The target is an ASCH domain protein from the Parcubacteria group.

Target sequence: MCDPQGLTPSGVAIYFTKIEKKCQPEHFKKILNGEKNFELRLADWQCQPGDILILREWDPETKDYTGRQIEKEVGYILKTKNITFFSKADAEKYGYQVIGFK

Starting minibinder sequence: NNPDPADNPTADFLIQLSRVMLQMAREEKNLRDRRGILRLIFDVIKFTRLSHELSQEEKDQLDEIHRDSSDFMAEAEALLAAQQ

The predicted pose of the binder on its target:
């Protein structure tokens, strides 16, 4: 069992993880150049502040990874509810999460 | 095949998201969390301005949200400073 990587204010041990996610080339470019400092994803998966997102650039035209990736530490996570801009069953079922980078 | 679920968000979606986030910040009583939300609003506004050709109406809406968020951030920071 690995040692904890941190403690909550109440002393509970925390284990941070690395999570891989595909990132389309246009968003990857903007994250790399500092124009986009967040991710907007369906909230059908979990992460916590301190986790590392491994964003792997994935080209939908070639259906393959380009070989580029970046690591971003998860900062603040805001979960939203009842945003109805898009009539998608998944968005209504799960909502969105906005994940700020540190 | 699960690319980024919001791969091509519209300016309208991002503006409405920013409004929802500002309401959430106003309802958030924990001042450090409130600042976290407000900082994220600034990141979303920055991205929207850089990534879209905006109508004048959309620019005005973002300017309003940005101004309101900035005022609320200043209030939150003043309250945090007063707690020392």

None of these binders was made or tested, and all structures and binding effects are computed predictions.

The first variant carried the binder substitutions K46R and F47I, and it scored below the starting sequence, which remained the parent. In the binder's second helix, K46 had hydrogen-bonded to the backbone of target G34, whereas arginine only grazed E35. F47 had rested against target K30, K36 and F38, and the smaller isoleucine lost K30. Either loss could have contributed.

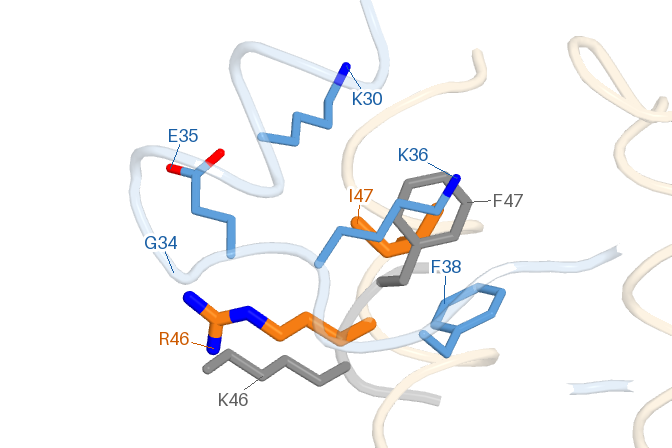
F47I and K46R near target K30, G34, E35, K36 and F38, with old side chains gray, new ones orange and target residues blue. These views use one predicted model apiece and draw its polar contacts as dashes; the text follows the consensus of the predictions, so the two can differ.

With D43S and V44L, also in the second helix, predicted affinity decreased. Serine brushed target N37 and F38 as aspartate had, and leucine lay against F38 as valine had. These similar contacts left the decline unexplained.

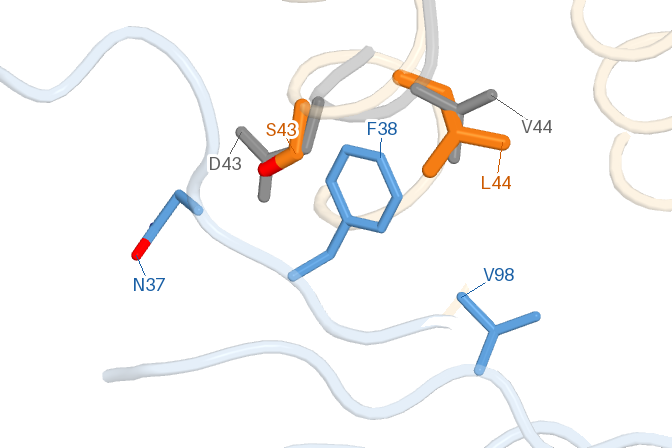
V44L and D43S beside target N37, F38 and V98.

The combination of P5I, L17F, F47H and L50M was predicted to destabilize the complex greatly. In the parent sequence, P5 had met target R41 and L42, L17 had touched V98, F47 had covered the F38 patch, and L50 had reached E35. The variant could not be placed reliably on the target, so no single substitution could be blamed.

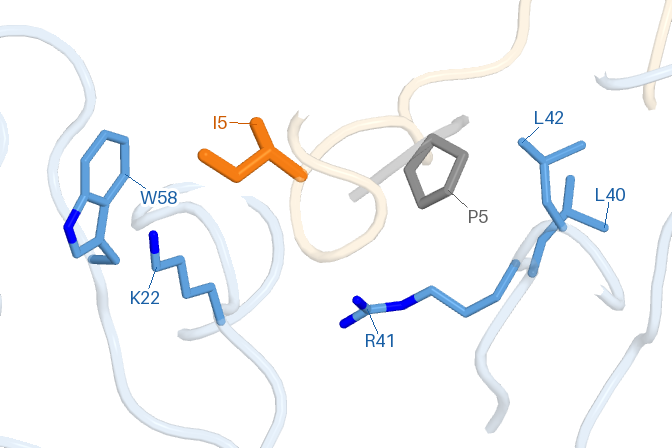
P5I, laid onto the earlier design's pose, near target K22, L40, R41 and L42.

D7Y, Q16M, V44W and L50N together scored far below the parent sequence. D7 had made a backbone hydrogen bond in the region of target Q24 and H27, while Q16, V44 and L50 had touched target F85, F38 and E35, respectively. Tryptophan may have been too bulky for a valine's place, but without a dependable binding model this remained a guess.

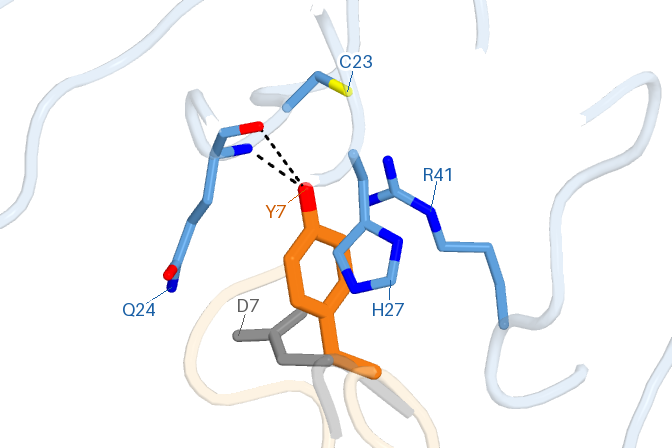
D7Y near target C23, Q24, H27 and R41.

Predicted affinity increased with P5V and Q16E, and this variant became the parent sequence. In the binder's N-terminal loop, P5 had leaned on target R41 and L42, whereas valine met K22. In the first helix, glutamate kept glutamine's contact with target F85, adding a negative charge at nearly the same size. Binder L40 also gained a contact with target Y76. The benefit could not be assigned to either substitution alone.

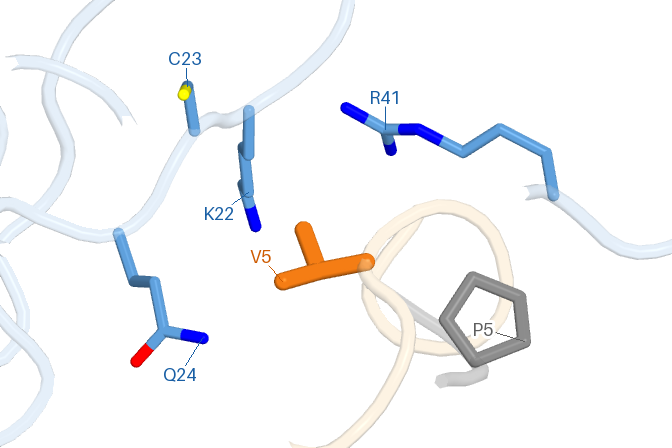
P5V near target K22, C23, Q24 and R41, with the old binder laid onto the new pose.

The pair D33S and F47V was expected to hurt binding badly. Shortening D33 to serine left little of its contact with target Y76. F47 had spanned target H27, K30, K36 and F38, but valine reached only K36 and F38. A broad ring can cover both aromatic neighbors and the hydrocarbon stems of lysines, and valine was probably too small to do so.

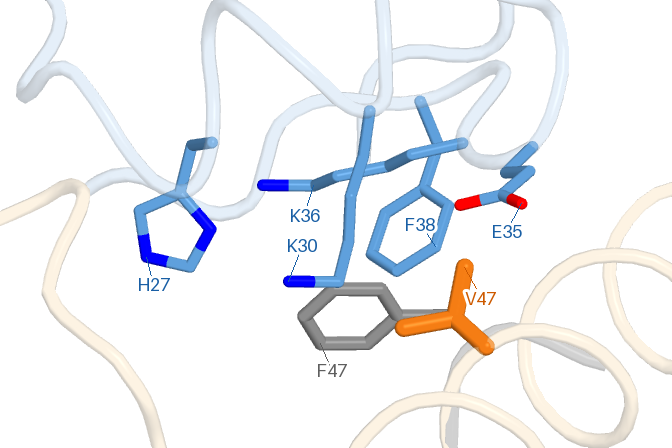
F47V among target H27, K30, K36 and F38.

G36V with L50K left predicted affinity essentially unchanged, and the parent sequence was kept. Valine settled against target Y76, which glycine had hardly reached, while binder L40 lost its contact with that ring. Lysine lay against target E35 as leucine had, but formed no salt bridge despite the opposite charges.

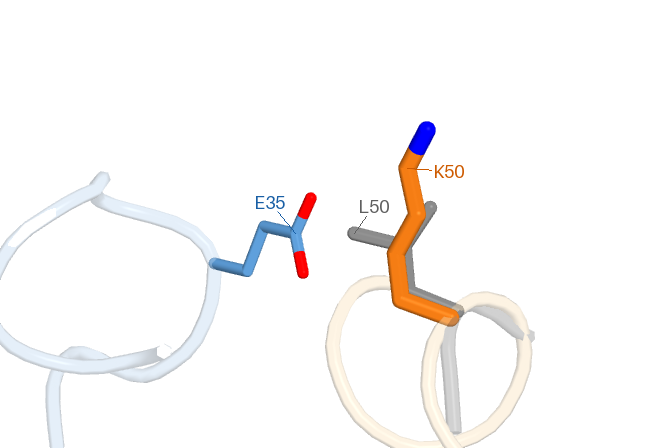
L50K beside target E35.

A variant bearing N2P, V5P, T10S and G36N scored above the parent sequence and replaced it, keeping E16 while restoring the original P5. Loop positions 2 and 10 had no lasting target contact before or after, and position 5 gave up target K22. Asparagine at 36 packed against target Y76, while binder L40 let go of it. Valine had made the same exchange without a net gain, so this contact alone did not explain the result. The prolines may have helped by stiffening the loop.

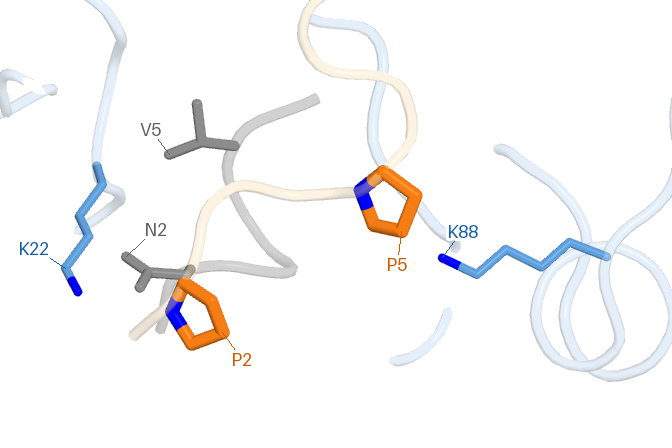
V5P and N2P with target K22 and K88, the old binder laid onto the new pose.

Predicted affinity decreased sharply with A6S, D33G, L40V and F47Y. Position 6 lost its faint touch on target L40, glycine at 33 scarcely reached target Y76, and the shortened binder residue 40 moved from target V98 to L78. Tyrosine at 47 kept target K36 and F38 but lost H27 and K30, suggesting that an aromatic ring alone did not guarantee the fit.

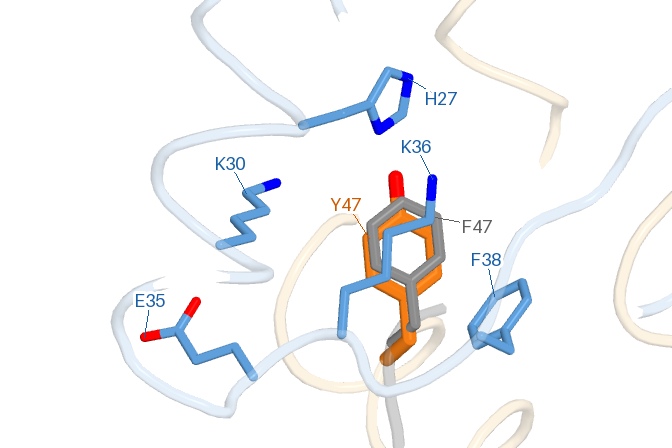
F47Y among target H27, K30, K36 and F38.

D4M and F13Y scored about level with the parent sequence and were not carried forward. D4 had rested on target R41, whereas methionine just brushed K22. F13, in the first helix, had sat in a hydrophobic patch formed by target L40, I83, F85, F86 and Y96. Tyrosine lost F86 and Y96 but kept the rest, which apparently sufficed in this pairing.

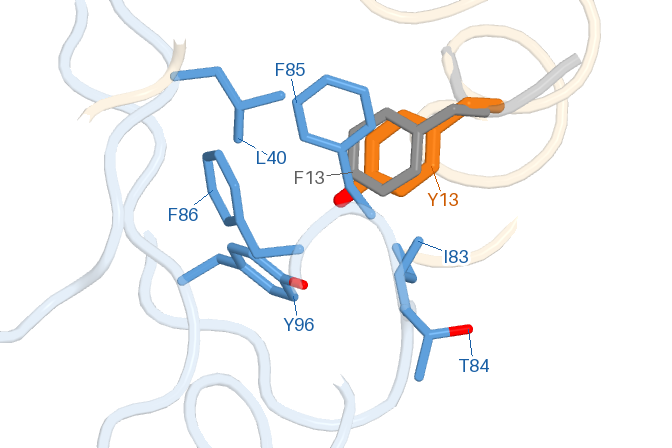
F13Y against target L40, I83, F85, F86 and Y96.

Together, P5Q and M21F were predicted to destabilize the complex severely. Unlike proline, glutamine engaged the target, packing against C23, H27 and R41 and hydrogen-bonding to E39 and the Q24 backbone. Phenylalanine kept methionine's contacts with target L78 and V98. However, binder F13 lost target F86 and Y96, and binder L17 lost target L40. The binder may have shifted, with the new loop contacts failing to make up for a poorer helix fit.

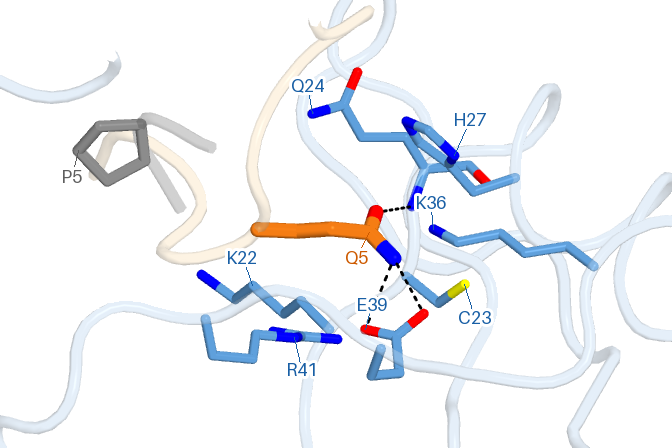
P5Q near target Q24, H27, E39 and R41, with the old binder laid onto the new pose.

The variant with F13P and E16Y scored below the parent sequence. Proline retained only F85 of the target's hydrophobic patch, and tyrosine at 16 left F85 to skim N82. Binder L17 and M21 lost target L40 and V98, respectively. Proline lacks both a broad aromatic face and a backbone NH for helical hydrogen bonding, which may have contributed.

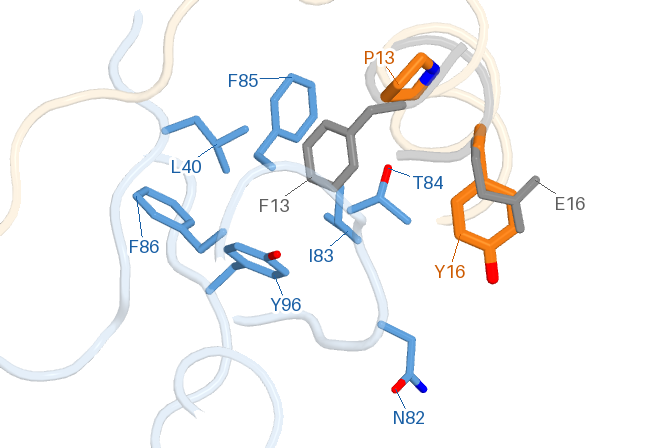
F13P and E16Y near target L40, N82, F85, F86 and Y96.

F13W paired with E16I was expected to hurt binding considerably. Tryptophan kept most of the phenylalanine's partners, except target F86, while isoleucine lost glutamate's contact with F85 and found no other. Binder L17, M21 and F47 also lost target L40, V98 and H27, respectively. The larger ring may have pushed the helices out of place, though E16I could also have been responsible.

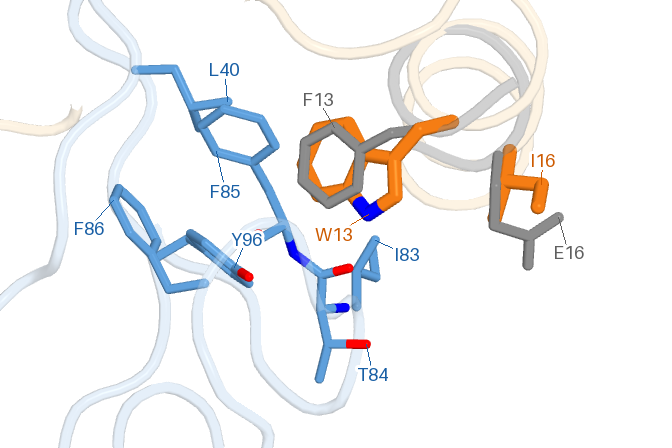
F13W and E16I near target L40, I83, F85, F86 and Y96.

D12S and F47H brought a large decrease in predicted affinity. D12 had only grazed target F85, and serine made no lasting contact. The smaller, more polar histidine held target K36 and F38 but lost H27 and K30. This recurring loss made position 47 the likelier cause, and a new hydrogen bond from binder S51 to target K30 evidently did not compensate.

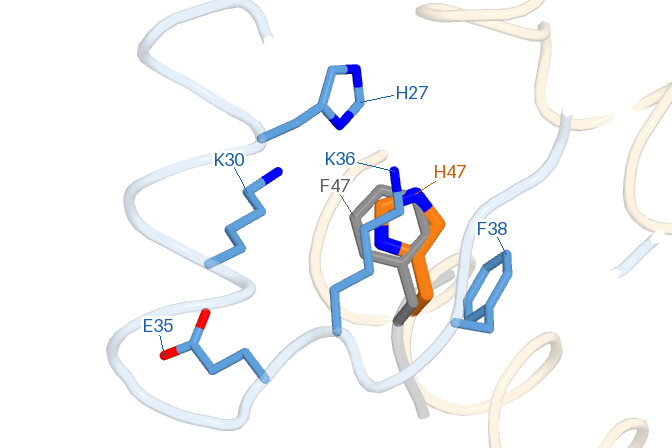
F47H among target H27, K30, K36 and F38.

Combining E16I, M21L, D33N and N36D gave a variant that scored far below the parent sequence. E16 had touched target F85, M21 had bridged L78 and V98, and D33 and N36 had both met Y76. No trustworthy binding arrangement emerged to show which contacts changed. E16I had now appeared in two strongly disfavored variants, though never alone.

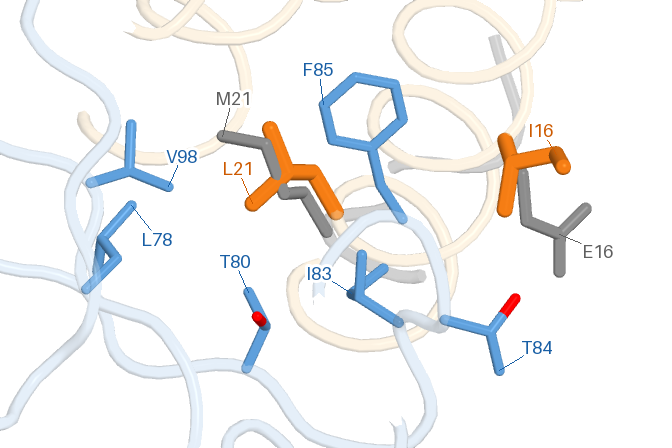
M21L and E16I near target L78, T80, F85 and V98.

N1S and D4H were predicted to stabilize the complex, and both were kept. Position 1 stayed without a lasting target contact, while position 4 moved from target R41 to L42. Histidine may have helped by offering that leucine a flat ring and removing a negative charge near target E39. Methionine had also removed the charge without a net gain, so charge alone was a doubtful explanation.

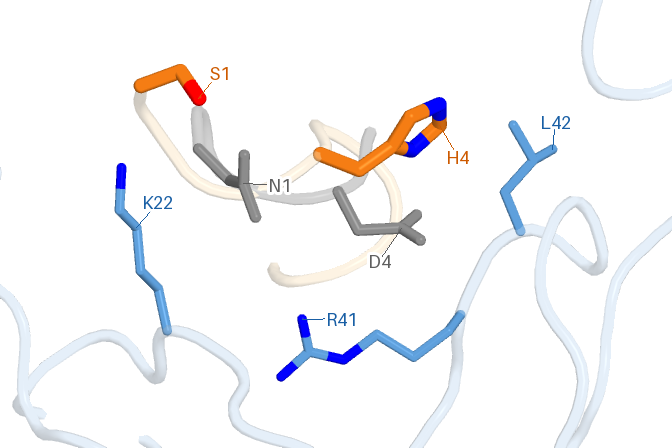
D4H and N1S with target K22, R41 and L42.

This last variant was the best overall. It carried N1S, N2P, D4H, T10S, Q16E and G36N, had a confidently modelled interface, and scored far above the starting design.

Final sequence: SPPHPADNPSADFLIELSRVMLQMAREEKNLRDRRNILRLIFDVIKFTRLSHELSQEEKDQLDEIHRDSSDFMAEAEALLAAQQ

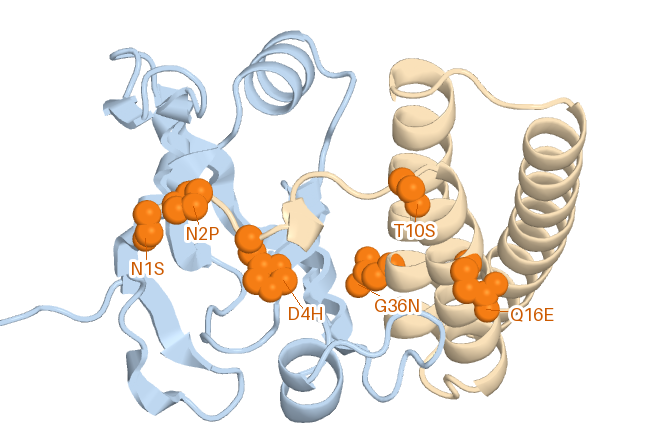
The final complex, with the target pale blue, the binder pale orange and side chains that differ from the start as orange spheres.

For this target, the predictions favor a binder that covers two patches with aromatic rings. One is binder F47 across target H27, K30, K36 and F38, where every variant with isoleucine, valine, histidine or tyrosine scored lower. The other is binder F13 against target L40, F85, F86 and Y96, where tyrosine appeared tolerable but variants with proline or tryptophan fell behind. Between them, the nonpolar binder residues L17, M21, M24, I37, L40 and V44 cover a surface including target F38, Y76, L78 and V98.

At the edges, the favored design has polar side chains: E16 on target F85, N36 on Y76, K46 hydrogen-bonded to the G34 backbone, and H4 on L42. Because substitutions always came in groups, these individual preferences are inferences. The predictions argue against shrinking the aromatic anchors, adding bulk at binder positions 21 or 44, placing isoleucine at 16, or gaining loop contacts at the expense of helix packing.